Mutating a minibinder against a rhodanese domain

The starting design is an 85-residue helical minibinder that lays its first and third helices against a mostly helical face of its target, the rhodanese domain of tRNA 2-selenouridine synthase from Nitrosomonas europaea. All structures and binding effects described here are computed, not measured.

Target sequence: FIADTPLIDVRAPVEFTQGSLPGAVNLPILNDEERALVGTTYKQQGSEAAIKLGYEMVSGSVKQNRLQQWLDFIHQHPRAILYCFRGGKRSQITQQWLRDTGIDSPLITGGYKRARQFLISTID

Starting design: SLAAARAARRIKNLTIASAKEAFDILEANGGKESKDVRKQIAKVHRRLVREAKKADPNVDVKEILDMAKFLVAMAMDIKDDYDNQ

Predicted complex (target, then binder):
């Protein structure tokens, strides 16, 4: 069921490479460099500095280009489902940006972590 | 124009400050969005909209709210990584 469904993994590429749901494509909100920069800034300068950097990195054309990648995939796969690792925050943001364009793509509640645990439990 | 640039900078600063305030509310509540936490964040967002409209009456309200929510989600995600190392 889930294994046959088109899936969009919105996590950073390094997270996707370490483990992903079968058949997922990686269309990240933040790339590895951006995630690393925000993470370092958070650790060294705190949350406000990290938030400011996020604004500067992912506004305007960058946001629009990422939105277009999701739209292109969903046009080819209208039943696509979004997920991220744990709390689903990145997939929720992606879903909202898509809704602003008139597309309502569903989410996997609990993200990759919960979906993997569910699949393992049902196999056993 | 200089006036448009000043308004854009003001809106940027309001968005960042609102995201920081919402982040702090969530952090103080263990990252959980109880009904009361959602009400507090709603107040932050209403103030953001009101102040942004003062800077630019034609501001895209949906865009600034979406950006504020994105910034909180990003920061919470980063915090989770460092808390679970």
């Amino acid at each position: 069921f889930i294994a046959d469904t088109p899936l969009i993994d919105v996590r950073a590429p390094v997270e996707f490479t370490q483990g992903s749901l079968p058949g997922a494509v990686n269309l990240p909100i933040l790339n590895d460099e951006e995630r690393a920069l925000v993470g370092t800034t958070y650790k060294q300068q705190g949350s406000e500095a990290a938030i400011k950097l996020g604004y500067e990195m992912v506004s305007g054309s960058v946001k629009q280009n990422r939105l277009q990648q999701w739209l292109d995939f969903i046009h080819q796969h209208p039943r696509a489902i979004l997920y991220c690792f744990r709390g689903g925050k990145r997939s929720q943001i992606t879903q909202q940006w898509l809704r602003d364009t008139g597309i309502d793509s569903p989410l996997i509640t609990g993200g990759y972590k919960r979906a993997r645990q569910f699949l393992i439990s049902t196999i056993d | 124009s200089l006036a448009a640039a000043r308004a854009a900078r003001r809106i940027k600063n309001l968005t960042i400050a609102s995201a920081k305030e919402a982040f702090d509310i969530l952090e103080a509540n263990g990252g959980k969005e109880s009904k009361d936490v959602r009400k507090q964040i709603a107040k932050v967002h209403r103030r953001l909209v009101r102040e942004a409209k003062k800077a630019d009456p034609n501001v895209d309200v949906k865009e600034i709210l979406d950006m504020a929510k994105f910034l909180v989600a990003m920061a919470m995600d980063i915090k989770d990584d460092y808390d679970n190392q």

Helix 1 of the binder runs along target residues S47 to E56. Helix 3 places F70, L71 and M74 on a nonpolar surface that includes the target's I29, L30, V38, I51, Y55 and I93, with polar contacts on either side. Throughout, mutated residues belong to the binder and the partners they contact belong to the target. Each design is built on the running best and compared with it.

The first design is K12L/D66V. K12 rests on target Y55 and forms a salt bridge with E56, while D66 lies against W97, near the like charge of D100. For this variant, predicted binding deteriorates. L12 keeps Y55 but cannot pair with E56, and V66 finds no lasting partner. Either loss could be responsible, and the starting design is retained.

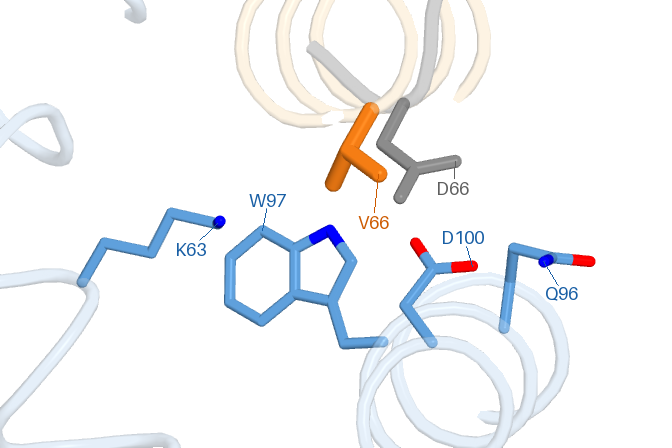
D66V near target K63, W97 and D100, with the old side chain gray, the new one orange and target residues blue. In every panel, a dashed line is a polar contact in that particular model; the text goes by what most predictions agree on, which may be fewer bonds.

In T15V/Q40E, the threonine being replaced touches target Y55, and Q40, in helix 2, has no regular contact. Predicted binding is better than that of the running best, so both mutations are carried forward. V15 still meets Y55, E40 stays clear of the target, and binder D77 loses its salt bridge to R35. A methyl in place of a hydroxyl may suit the aromatic ring, though the two mutations cannot be separated.

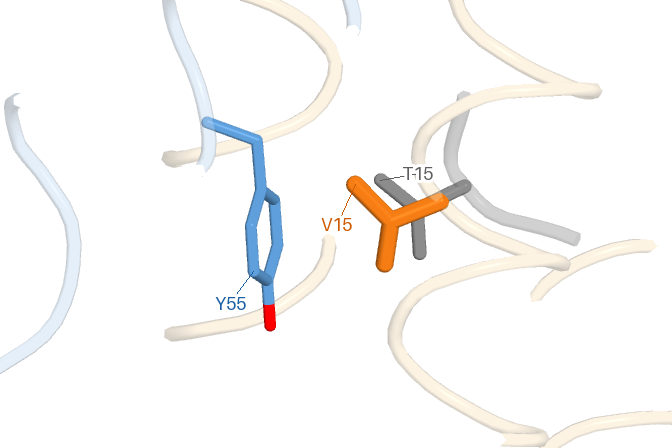
T15V beside target Y55.

K12P/D77G replaces the lysine paired with target E56 and the aspartate paired with R90. The predictions make this a loser by a wide margin. P12 retains only Y55, and G77 makes no stable contact. Both salt bridges are gone, and since proline and glycine each tend to destabilize helices, the backbone may suffer too.

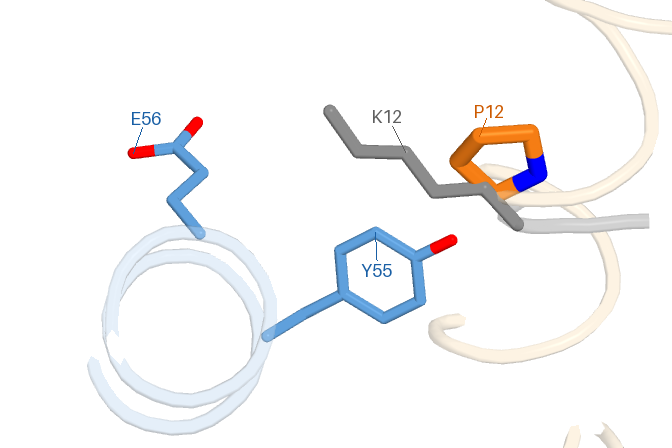
K12P with target Y55 and E56.

Y82S shortens a side chain near the end of helix 3 that lies against target K43. The computed outcome is a decline in binding, and the mutation is dropped. S82 only grazes Y42, so serine is probably too small to cover the surface the ring did.

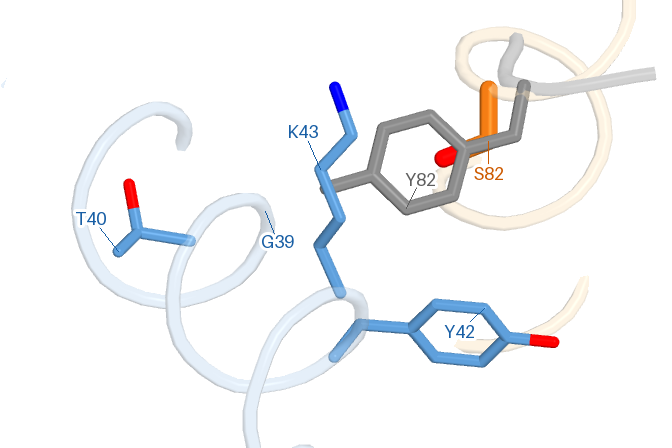
Y82S with target G39, T40, Y42 and K43.

D66Q alters an aspartate that now pairs with target K63 and touches W97, still close to D100. With it in place, modelled binding is stronger, and this becomes the running best. Q66 hydrogen-bonds to both K63 and D100 and keeps W97; elsewhere, binder M67 reaches K63 and D77 regains R35. An amide can donate and accept hydrogen bonds, which plausibly suits a spot between opposite charges, as valine's hydrocarbon would not.

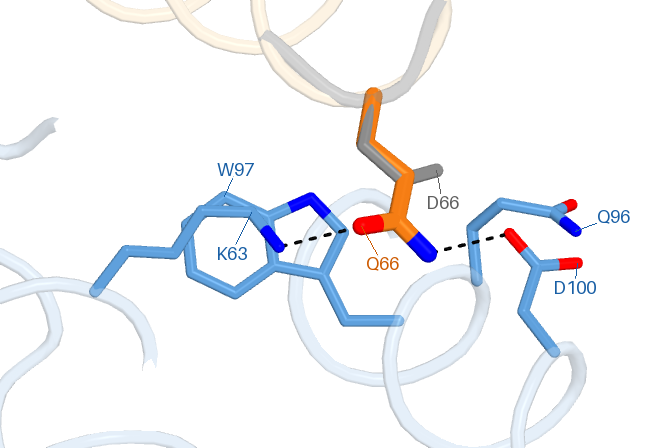
D66Q among target K63, W97 and D100.

M74I changes a central residue that contacts target L30, V38 and G54. Binding is predicted to persist essentially unchanged, and methionine stays. I74 reaches only L30, which binder F70 ceases to touch. The position seems to tolerate a shorter, branched hydrophobic residue despite the lost contacts.

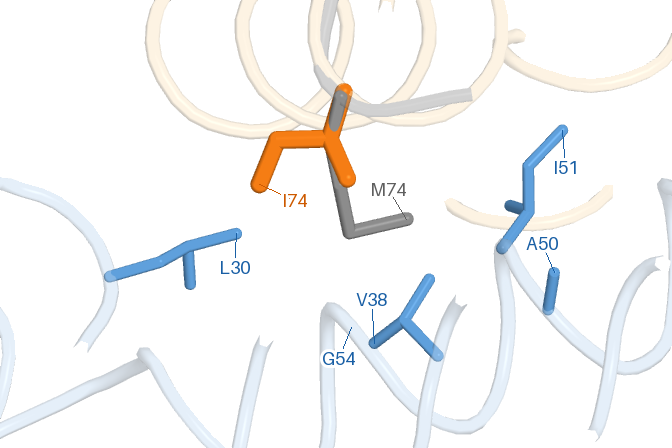
M74I with target L30, V38 and G54.

A73E/D77Y replaces an alanine against target I93 and the aspartate bridging R35 and R90. Predicted binding is far worse than that of the running best. E73 still touches I93, and Y77 lies against both arginines and hydrogen-bonds to them, while binder F23, F70 and I78 lose contacts. Hydrogen bonds may be a poor substitute for charge pairing here, and a carboxylate beside isoleucine may add to the cost.

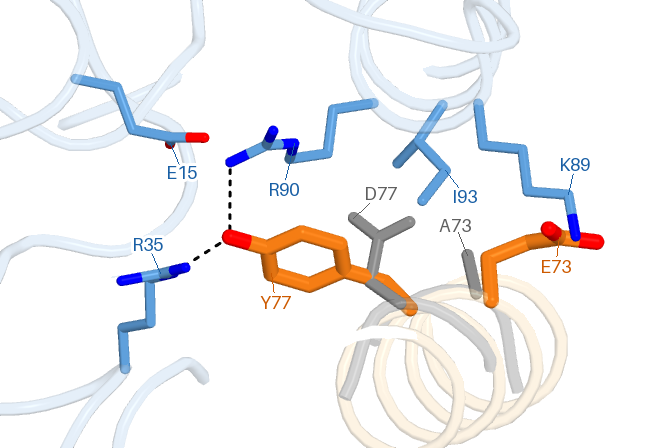
A73E/D77Y with target R35, R90 and I93.

I78V trims a side chain that meets target R35, G39 and Y42. The predictions rate it neutral, and it is not adopted. V78 exchanges R35 for V38 and keeps the others, with a few neighboring contacts lost. Either branched hydrophobic residue apparently serves.

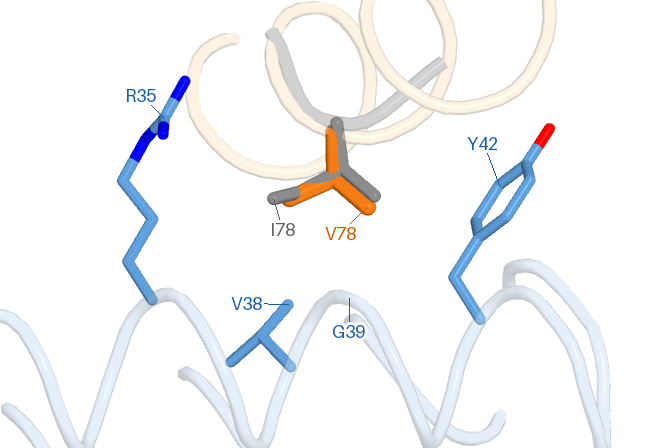
I78V with target R35, V38, G39 and Y42.

A73V/A75L enlarges two alanines, which touch target I93 and I51 respectively. The computed outcome is an improvement, and both mutations join the running best. V73 now also contacts K89 and R90, and L75 extends to Y42, S47 and A50. Binder D77 and D81 gain salt bridges to R86, although I78 loses G39 and Y42. The larger side chains probably fill space the alanines left empty, but their separate shares are unknown.

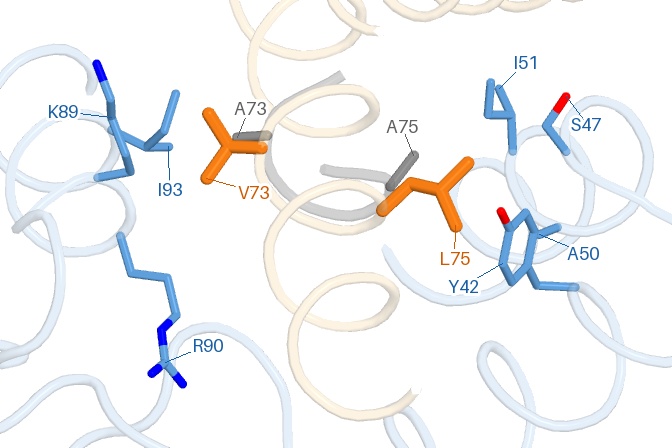
A73V/A75L with target Y42, S47, A50, I51, K89, R90 and I93.

In D24N/D77F, the first aspartate only brushes target S47, while the second pairs with R35, R86 and R90. With these mutations, predicted binding is much weaker. N24 has no persistent contact, F77 settles against V10, I29 and R90, and the binder shifts on the target. Removing an acid from the arginine cluster is a likely cause, as each replacement of D77 has fared badly, though always alongside another mutation.

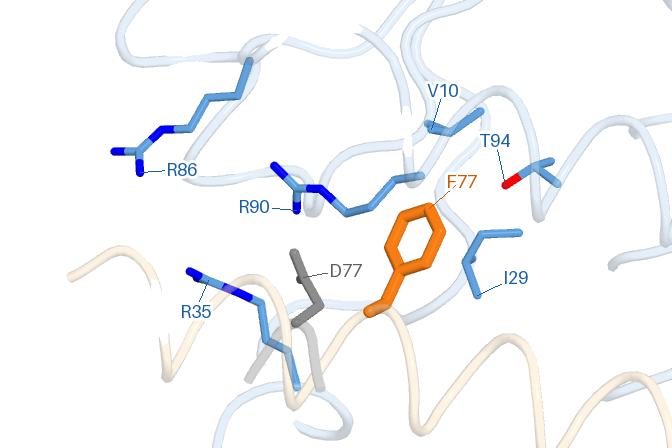
D77F with target V10, I29, R35, R86 and R90.

Q66D/Y82F alters the glutamine bonded to target K63 and D100, and the tyrosine that covers G39 and K43 and hydrogen-bonds to the T40 backbone. Predicted binding stays about the same, and neither mutation is kept. D66 pairs with K63 but again sits near D100, while F82 loses the hydrogen bond and adds Y42. Phenylalanine might offset the return of aspartate, or glutamine may matter less in this background.

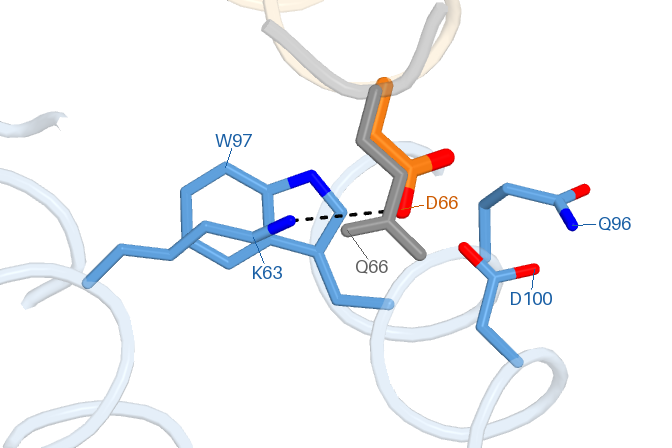
Q66D among target K63, W97 and D100.

K20N/K69L replaces a lysine that hydrogen-bonds to target S47 and lies along E48 and I51, and another that only skims I93. Modelled binding is far worse than that of the running best. N20 keeps those partners and adds a hydrogen bond to the E48 backbone, while L69 has no steady partner. The binder shifts, bringing its D77 and D81 near target E15. Those like charges may be a consequence of the shift rather than its cause.

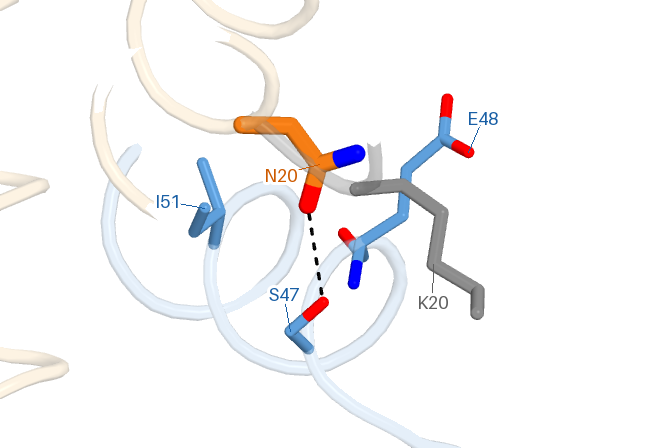
K20N with target S47, E48 and I51.

K69L is next made alone, changing only the lysine at the edge of target I93. By prediction, it is a heavy loser. L69 again makes no stable contact, and binder V73 loses R90 while Y82 loses its bond to T40. These small changes do not explain so large an effect. Still, K69L could account for the previous result, which leaves K20N unresolved.

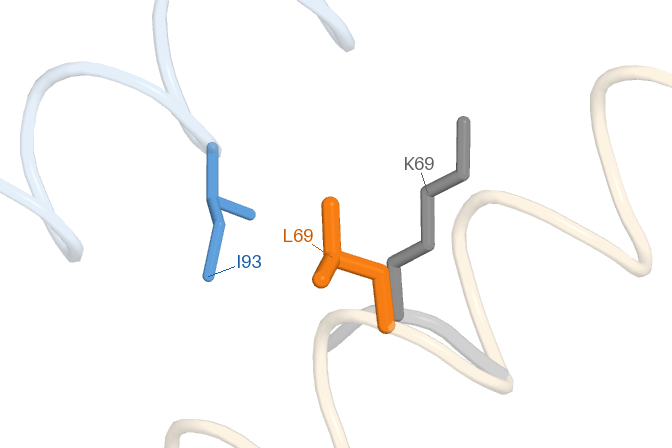
K69L near target I93.

I78T/Y82D changes the isoleucine on target R35 and V38 and the tyrosine over G39, T40 and K43. The computed outcome is a steep decline. T78 keeps only V38, D82 makes no lasting contact, and the binder moves, losing contacts at its K12, K20 and K62. Small polar side chains may leave this end of helix 3 poorly anchored, consistent with Y82S.

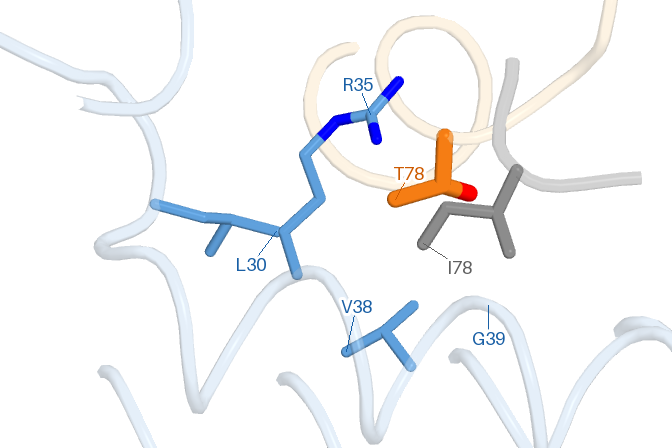
I78T with target L30, R35, V38 and G39.

V15T/F70W alters the valine on target Y55 and the phenylalanine among I29, V58, I93 and W97. With this pair, predicted binding is far weaker. T15 still touches Y55, while W70 loses I93 and contacts rearrange around binder K62, E63 and Q66. The indole may be too large for the site, although the return to threonine could contribute.

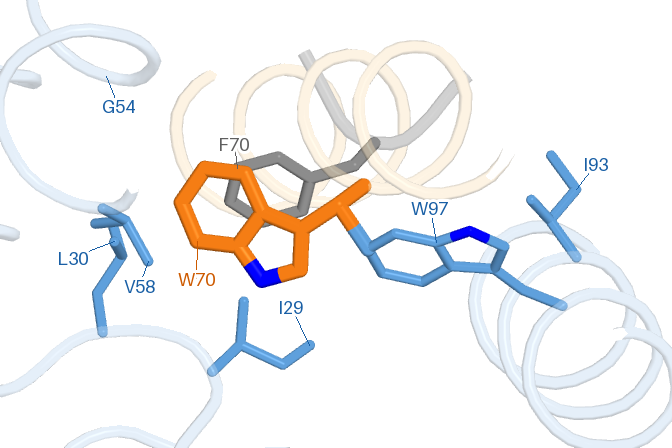
F70W among target I29, V58, I93 and W97.

D24N/K79E changes the aspartate grazing target S47 and the lysine resting on Y42. For this variant, predicted binding deteriorates sharply. N24 remains marginal, E79 adds a hydrogen bond to Y42, and binder K20 trades its S47 hydrogen bond and I51 contact for a salt bridge to E48. The contacts offer no clear explanation. D24N has appeared in two poor designs but never alone, so neither mutation can be singled out.

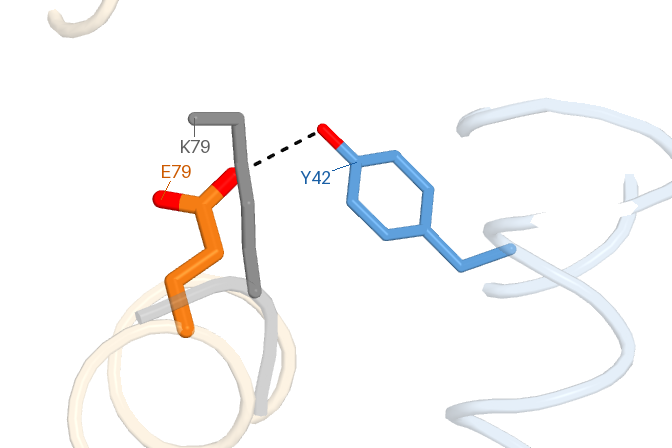
K79E beside target Y42.

D81Q/Y82H replaces the aspartate paired with target R35 and R86 and the tyrosine at G39, T40 and K43. Predicted binding is on par with that of the running best, which is retained. Q81 hydrogen-bonds to R35, and H82 keeps K43. The charge at 81 thus seems dispensable, and a smaller ring appears adequate at 82.

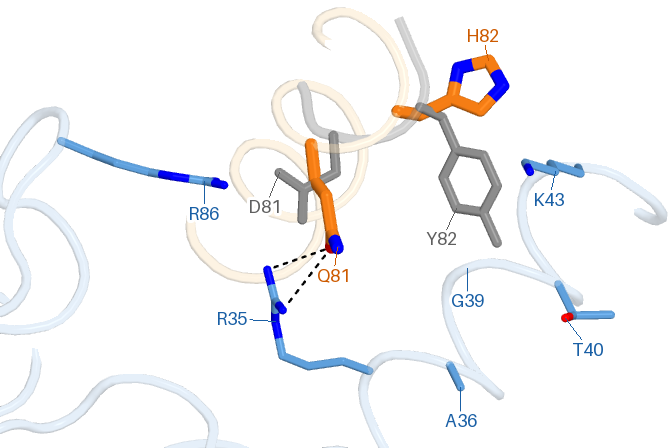
D81Q/Y82H with target R35, G39, T40, K43 and R86.

The best design overall is T15V/Q40E/D66Q/A73V/A75L. It has a confidently modelled interface and is predicted to bind far better than the starting design.

Final design: SLAAARAARRIKNLVIASAKEAFDILEANGGKESKDVRKEIAKVHRRLVREAKKADPNVDVKEILQMAKFLVVMLMDIKDDYDNQ

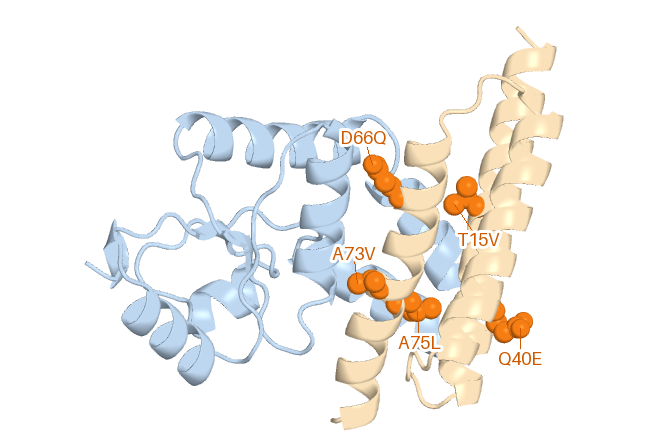
The final complex, with the target pale blue, the binder pale orange and side chains that differ from the start shown as orange spheres.

Against this target, the predictions favor a hydrophobic center on helix 3, with phenylalanine at binder position 70, leucine at 71, methionine or isoleucine at 74, and isoleucine or valine at 78. They favor valine at 73 and leucine at 75, as a pair, over alanines, and the best design also has valine at 15 against target Y55. Around this center, they favor aspartate at 77 facing the target's arginines, glutamine at 66 between target K63 and D100, and a ring at 82 beside target K43, while 81 tolerates an amide.

The clearest mutations to avoid, because each is predicted to weaken binding alone, are K69L and Y82S. Paired mutations also argue, less directly, against tryptophan at 70, proline at 12, small polar residues at both 78 and 82, and giving up the charges of binder K12, D24, D77 or K79.